# Side-chain replacements in a minibinder against the ferric uptake regulation protein

The target is the bacterial ferric uptake regulation protein.

Target sequence: MQIDALKILFAQSGLKFTNQRYLVYKAMVEARDHPSAETVWRRVRESAPAISLDTVYRTLASLEARGLVTRVPGGAEESRFDGDASPHHHLVCLQCGGIEDFVMLGAGLADLPPEVAAWGRVRDAQVLVRGVCRRCLGL

Starting binder sequence: GPPRFIGIPLFFAESEAELREAKAKTKQIMEYYKDNPDVALNFYVIDSKGRLEKVNPKTLTMRRVTQ

Co-folded model of the target and the binder:
Amino acid sequence: MQIDALKILFAQSGLKFTNQRYLVYKAMVEARDHPSAETVWRRVRESAPAISLDTVYRTLASLEARGLVTRVPGGAEESRFDGDASPHHHLVCLQCGGIEDFVMLGAGLADLPPEVAAWGRVRDAQVLVRGVCRRCLGL
Amino acid sequence: GPPRFIGIPLFFAESEAELREAKAKTKQIMEYYKDNPDVALNFYVIDSKGRLEKVNPKTLTMRRVTQ
Repeated sequence: MQIDALKILFAQSGLKFTNQRYLVYKAMVEARDHPSAETVWRRVRESAPAISLDTVYRTLASLEARGLVTRVPGGAEESRFDGDASPHHHLVCLQCGGIEDFVMLGAGLADLPPEVAAWGRVRDAQVLVRGVCRRCLGL
Repeated sequence: GPPRFIGIPLFFAESEAELREAKAKTKQIMEYYKDNPDVALNFYVIDSKGRLEKVNPKTLTMRRVTQ
């Protein structure tokens, strides 16, 4: 069912459809945990055992360039990815590495300090909150 | 010139509640960007029958997209 819709979506985005791109994108839209490229690769190779990690990374980059996935900002040593291309902010636990989405009321481009508007035209802004989550604090 | 950022927010809506959530998120995303001319967003929903629908971000109406 979903493969036909995703073929049309790829065409709408100007991305040539391949089975590998489909499997990587499907893994991203089903993910709930902001996976790294390696995590995506591990999951996809259950269906496509010959897929290389380099292929997964290049596919994620192609999806990102077309706006189908986003790269999670932050200080992690490896890039994490989000299949939700909508704007949202992130909470990162420094102890367990868990990432959660949040939406901040009124947190839009109009809420930026005046010096940002004087700097130039803002395309995007995201908040990254880093700390220790309730689970890691034992609460 | 042409937009420098292209985004394709995709939602899955298998119920009316999920469809309402997708429309609310579409509205929120549009408010976040406030019609920035450097940003082009194309909103889509996959419905309970697996069909692709394109969302009009101003009216929140949808139209079927076919292969």

All structures and outcomes described here are computed, and none has been checked by experiment.

## Step 1: D38N, G50Y and V65S

Together, these replacements are predicted to be very harmful, so the starting design remains the reference. They remove the binder's Asp38 salt bridge to target Arg121, add bulk near target Met1 and Ala5, and make polar a valine that lies against target Ile8 and Gln12. The variant cannot be placed reliably, and no single cause can be identified.

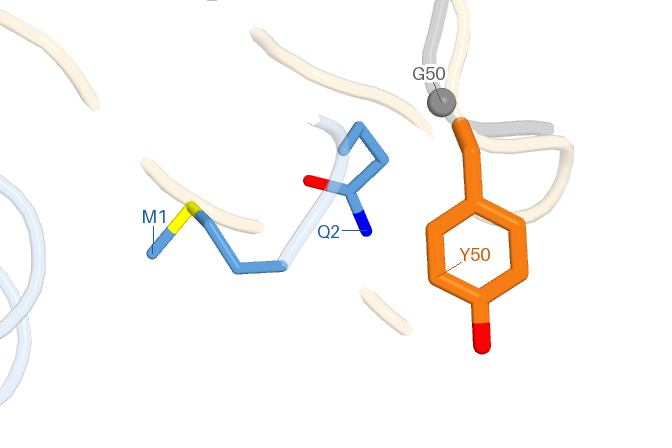
G50Y near target Met1 and Gln2, with the old side chain in gray, the new one in orange and target residues in blue. These views use one predicted model apiece and draw its polar contacts as dashes; some don't hold up in repeat predictions, and the text doesn't count them.

## Step 2: F12V and I29T

This pair comes out ahead in the prediction and becomes the reference. In the binder's second strand, Val12 only grazes target Gln2 and Val29, against which phenylalanine rested. In the helix, Thr29 keeps target Pro87 but gives up Ser86, which binder Pro9 now touches. Smaller side chains may let the binder settle better, although their contributions cannot be separated.

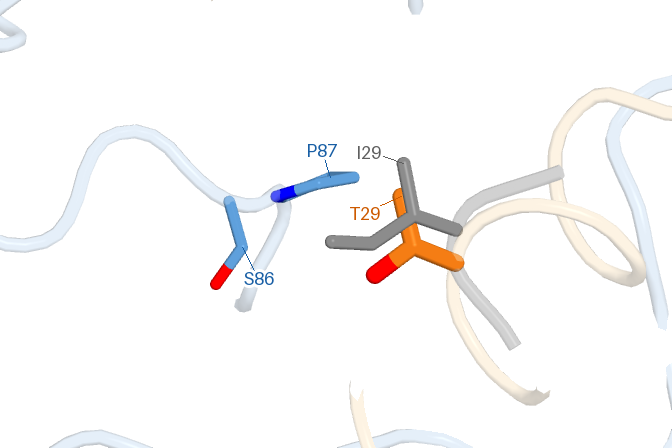
I29T beside target Ser86 and Pro87.

## Step 3: I8G, P9K and L52Q

The variant falls far behind in the prediction, with no dependable binding mode, and is discarded. In the reference, binder Ile8 contacts target Ser13 and Leu68, Pro9 contacts Ala85 and Ser86, and strand residue Leu52 covers Ala5, Ile8 and Leu9. A more flexible loop and a polar group on a hydrophobic patch are both plausible causes.

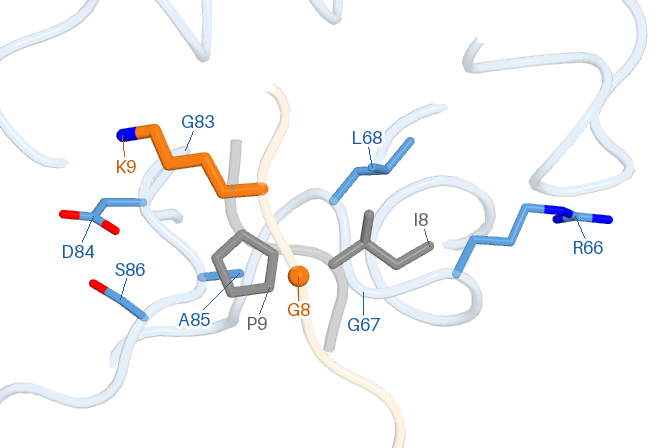
I8G and P9K near target Arg66 to Leu68 and Gly83 to Ser86.

## Step 4: P2V and Y32K

These replacements are predicted to be harmless but bring no gain, and the reference stands. Binder Tyr32 lies against target Pro87, His89, Gly108 and Leu109, with hydrogen bonds to the Leu109 and Ala125 backbones. Lysine trades all this for a hydrogen bond to His89. Compensation may come from binder Val2, which meets target Arg121 and Arg123, and from binder Phe5 and Leu41, which now reach Pro87.

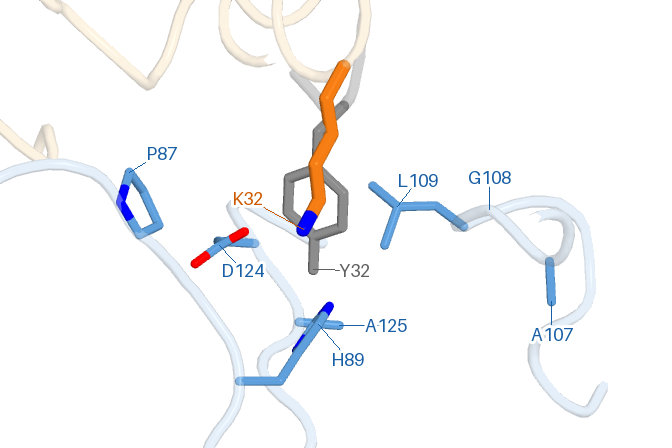
Y32K among target Pro87, His89, Leu109 and Ala125.

## Step 5: I8T

I8T is predicted to be helpful and is carried forward. Like isoleucine, threonine in this binder loop touches target Leu68 and keeps the backbone hydrogen bond to Gly67. It loses Ser13 but adds a hydrogen bond to the target's Arg66 backbone, while binder Ile6 gains contact with Arg66. Threonine probably suits the site because it offers a hydroxyl to exposed backbone while retaining a branched shape for packing.

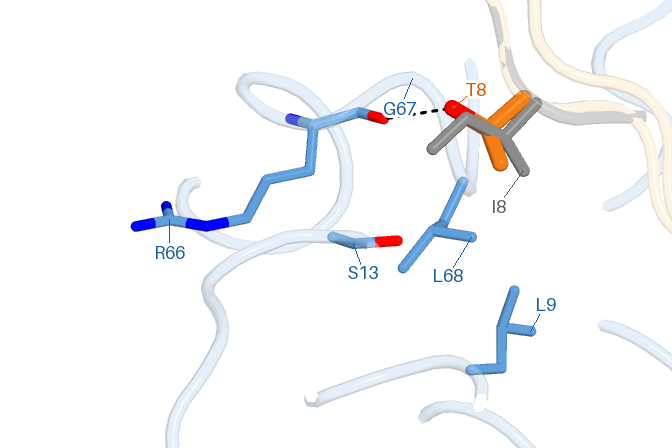
I8T beside target Ser13, Arg66, Gly67 and Leu68.

## Step 6: I46F

This single replacement is predicted to be severely harmful and is not kept. Ile46, in the binder's third strand, rests on Ala5 of a target helix. With phenylalanine the model finds no convincing arrangement, which suggests too little room for a rigid ring.

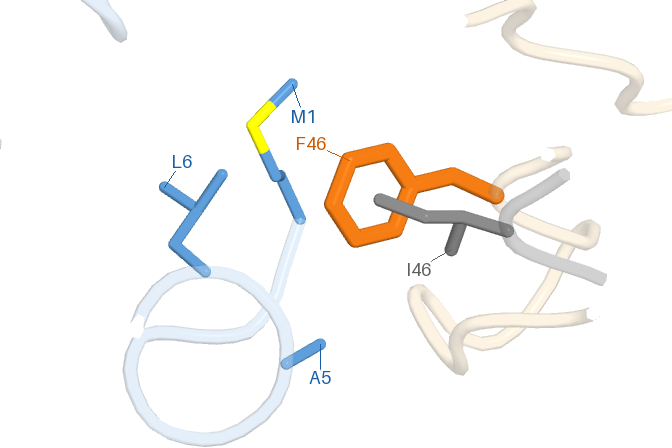
I46F near target Met1, Ala5 and Leu6.

## Step 7: I6V, T8S and Y33F

The combination comes out far behind in the prediction and is dropped. Binder Val6 no longer reaches target Arg66. Ser8 keeps the backbone bond to target Gly67 but loses the Arg66 hydrogen bond and the packing on Gly67 and Leu68, while Phe33 still meets target Pro87. Binder Tyr44 also loses its hydrogen bond to target Gln12, though Asp38 gains a salt bridge to target Arg123. Trimming the side chains at positions 6 and 8 may loosen the loop's fit, but neither change is isolated.

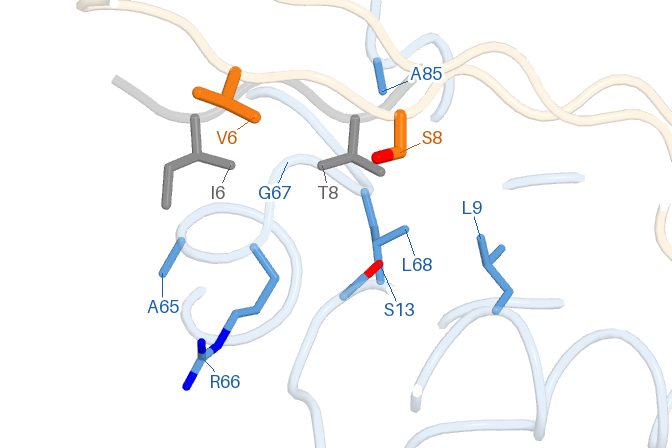
T8S and I6V near target Arg66, Gly67 and Leu68.

## Step 8: I6P

The prediction finds I6P harmless, with no advantage, and the reference is unchanged. Proline in the binder's first strand preserves the contact with target Arg66, although binder Thr8 stops packing against target Gly67. A compact ring seems to serve as well as isoleucine.

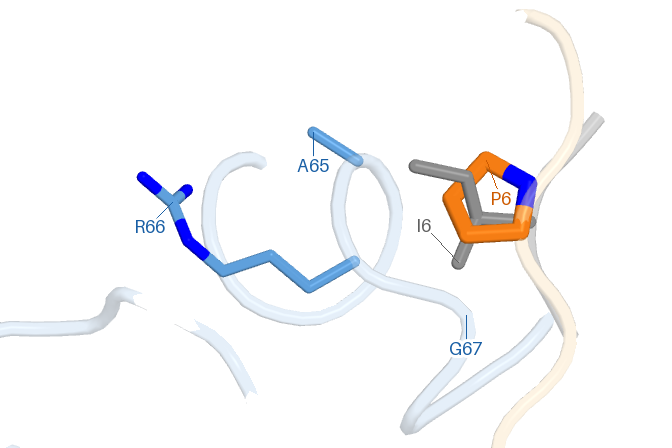
I6P beside target Ala65, Arg66 and Gly67.

## Step 9: T8D and L52F

This pair is predicted to be strongly harmful, yields no trustworthy complex and is set aside. Unlike binder Thr8, a charged aspartate cannot donate a side-chain hydrogen bond to the target's Arg66 backbone. Phenylalanine at binder position 52 may also crowd target Ala5, Ile8 and Leu9. Either could account for the result.

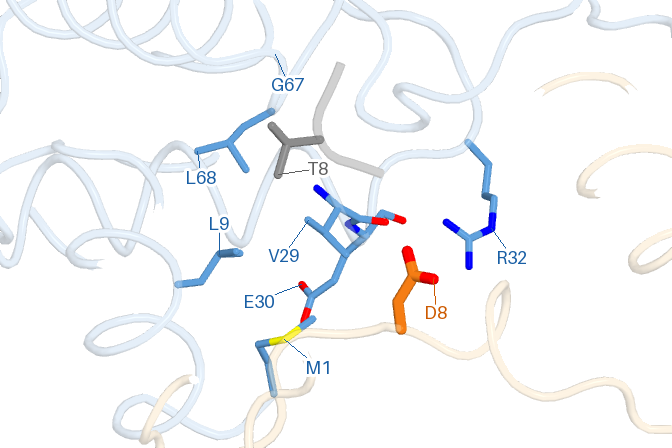
T8D in the variant laid onto the earlier design's pose, with target residues including Leu9, Gly67 and Leu68.

## Step 10: T8D, L10E and Q67M

These replacements come out far behind in the prediction, without a reliable placement, so the reference holds. Beyond the aspartate at position 8, they put a charge where binder Leu10 meets target Leu9 and Tyr25, and burying it is probably costly. Binder Gln67 only skims target Ile8 and Gln12, making its replacement a less likely cause.

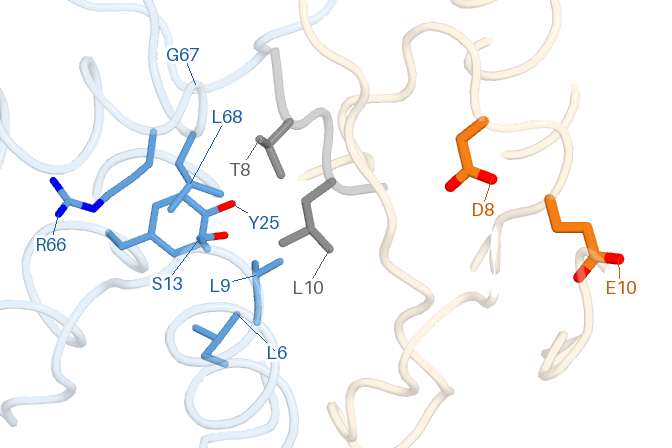
T8D and L10E in the variant laid onto the earlier design's pose, near target Leu9, Tyr25, Arg66 and Leu68.

## Step 11: F5W, Y32K and V65I

The set is predicted to be harmful and is not adopted. Binder Trp5 still meets target Arg123, and Ile65 still meets target Ile8 and Gln12. Binder Lys32 keeps target Pro87 and the Ala125 backbone bond and forms a salt bridge with Asp124, but cedes Leu109 to binder Tyr33. Since Y32K was tolerated in step 4, it cannot simply be blamed, and the contacts leave the decline unexplained.

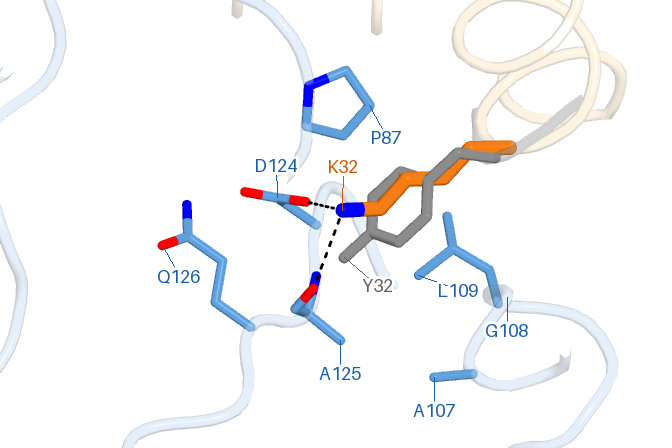
Y32K among target Pro87, Leu109, Asp124 and Ala125.

## Step 12: G7I

G7I comes out level in the prediction, leaving the reference in place. Glycine in the binder's first strand scarcely touches target Gly67, whereas isoleucine reaches Ala85. That added packing may be offset by repulsion, as binder Arg4 now approaches target Arg121.

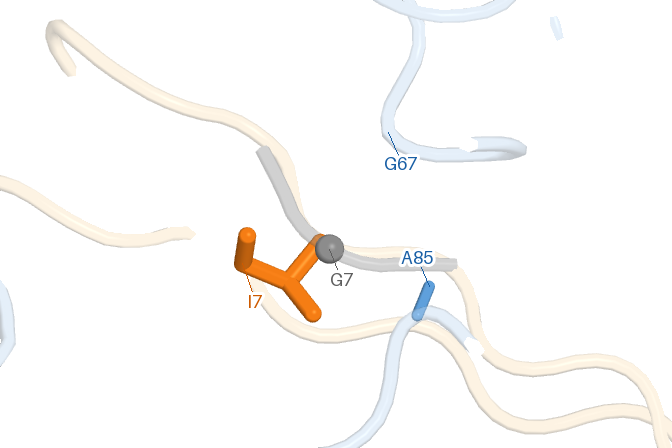
G7I near target Gly67 and Ala85.

## Step 13: F5Y and D38E

Both replacements together are predicted to be harmless, without benefit, and are not retained. Binder Tyr5 rests on target Arg123 as phenylalanine did, and Glu38 preserves the salt bridge to target Arg121. The chemistry is largely conserved, and a new hydrogen bond from binder Tyr33 to target Asp124 makes no evident difference.

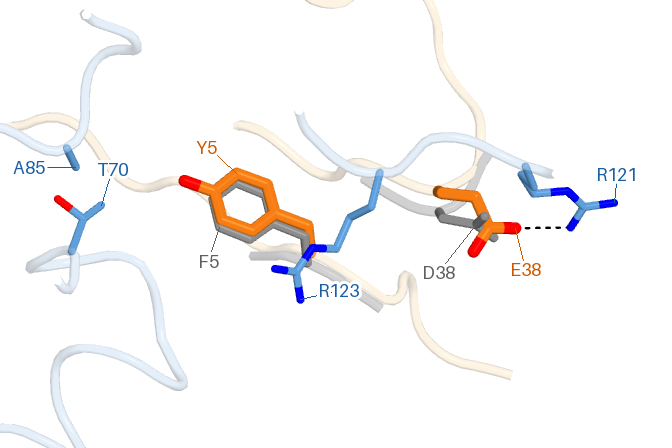
D38E and F5Y near target Arg121 and Arg123.

## Step 14: L10I

L10I is predicted to be very harmful, and leucine stays. Isoleucine in the binder's second strand still contacts target Leu9 and Tyr25, but binder Tyr44 loses its packing and hydrogen bond with target Gln12. Branching closer to the backbone may shift how the sheet sits, though the contacts explain the size of the effect poorly.

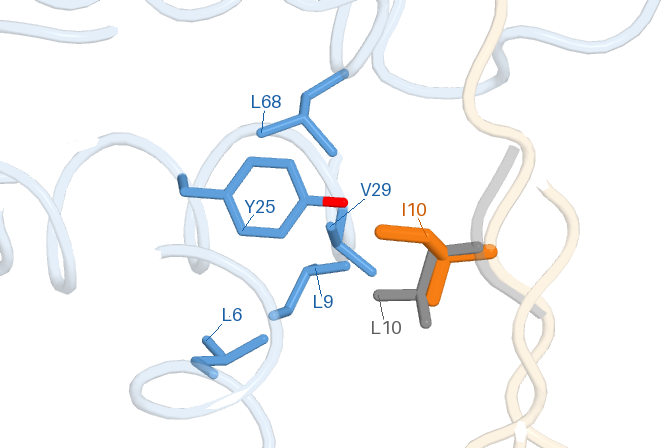
L10I among target Leu6, Leu9, Tyr25, Val29 and Leu68.

## Step 15: I6P, G7I and D38N

This combination comes out ahead in the prediction and becomes the reference. Binder Pro6 keeps target Arg66, while Ile7 makes only glancing contacts. In its loop, Asn38 exchanges the salt bridge for hydrogen bonds to target Arg121 and the Val122 backbone, and binder Pro2, Pro3 and Phe5 also engage Arg121. An amide can both donate and accept hydrogen bonds, which may suit this site. I6P and G7I were each neutral alone, but D38N is never isolated and also appeared in step 1, so the credit belongs to the combination.

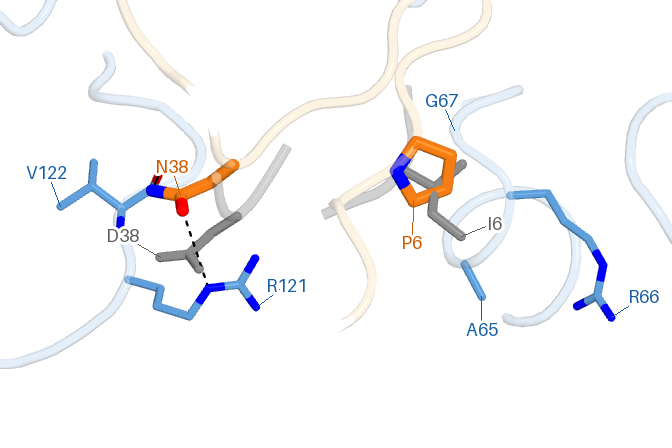
I6P and D38N near target Arg66, Gly67, Arg121 and Val122.

## Step 16: T29K

The prediction marks T29K as harmful, and threonine is retained. Lysine in the binder's helix leaves target Pro87 to touch and hydrogen-bond with Ser86. Binder Pro9 loses target Ala85 and Ser86, and binder Lys25 loses its salt bridge to target Asp84. The longer side chain seems to displace more than it contributes.

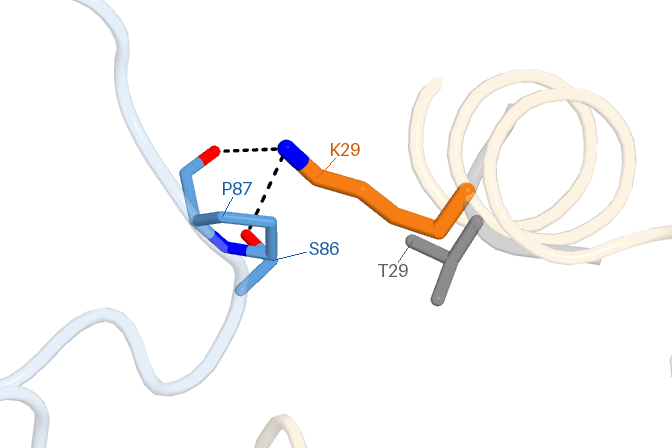
T29K beside target Ser86 and Pro87.

## The final design and the target's preferences

The best design is that of step 15, carrying I6P, G7I, I8T, F12V, I29T and D38N. It comes out far ahead of the start in the prediction, with a confidently modelled interface.

Final binder sequence: GPPRFPITPLFVAESEAELREAKAKTKQTMEYYKDNPNVALNFYVIDSKGRLEKVNPKTLTMRRVTQ

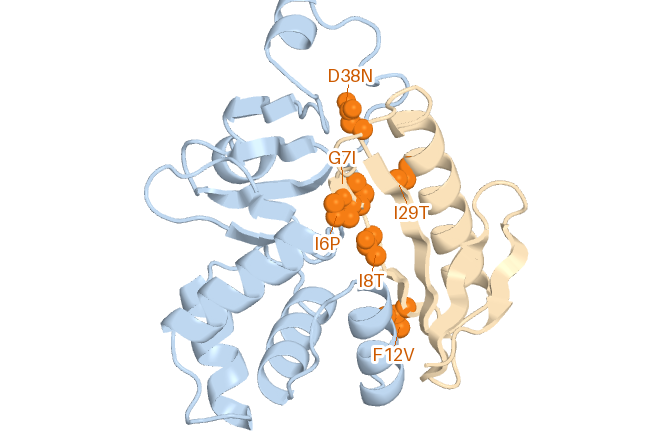
The final complex, with the target in pale blue, the binder in pale orange and side chains that differ from the start as orange spheres.

Against the target's Ala5, Ile8, Leu9 and Tyr25, the predictions favor precisely shaped aliphatic side chains: binder Leu10, Ile46, Leu52 and Val65. Isoleucine at 10 and phenylalanine at 46 are each strongly disfavored, and glutamine or phenylalanine at 52 appears only in combinations that fare badly. Along target Arg66 to Leu68, threonine is preferred at binder position 8, supported by isoleucine or proline at 6. Every variant with glycine, serine or aspartate at 8 falls far behind, though always with other replacements.

Around target Asp84 to Pro87, the predictions favor compact Thr29 over lysine, preserving the contacts of binder Pro9 and Lys25. Binder Tyr32 and Tyr33 cover target Pro87 and Asp124, although lysine at 32 can be tolerated. At target Arg121 to Arg123, the favored arrangement pairs an aromatic ring at binder position 5 with hydrogen bonds from Asn36 and Asn38 to the target backbone, and a salt bridge to Arg121 appears dispensable.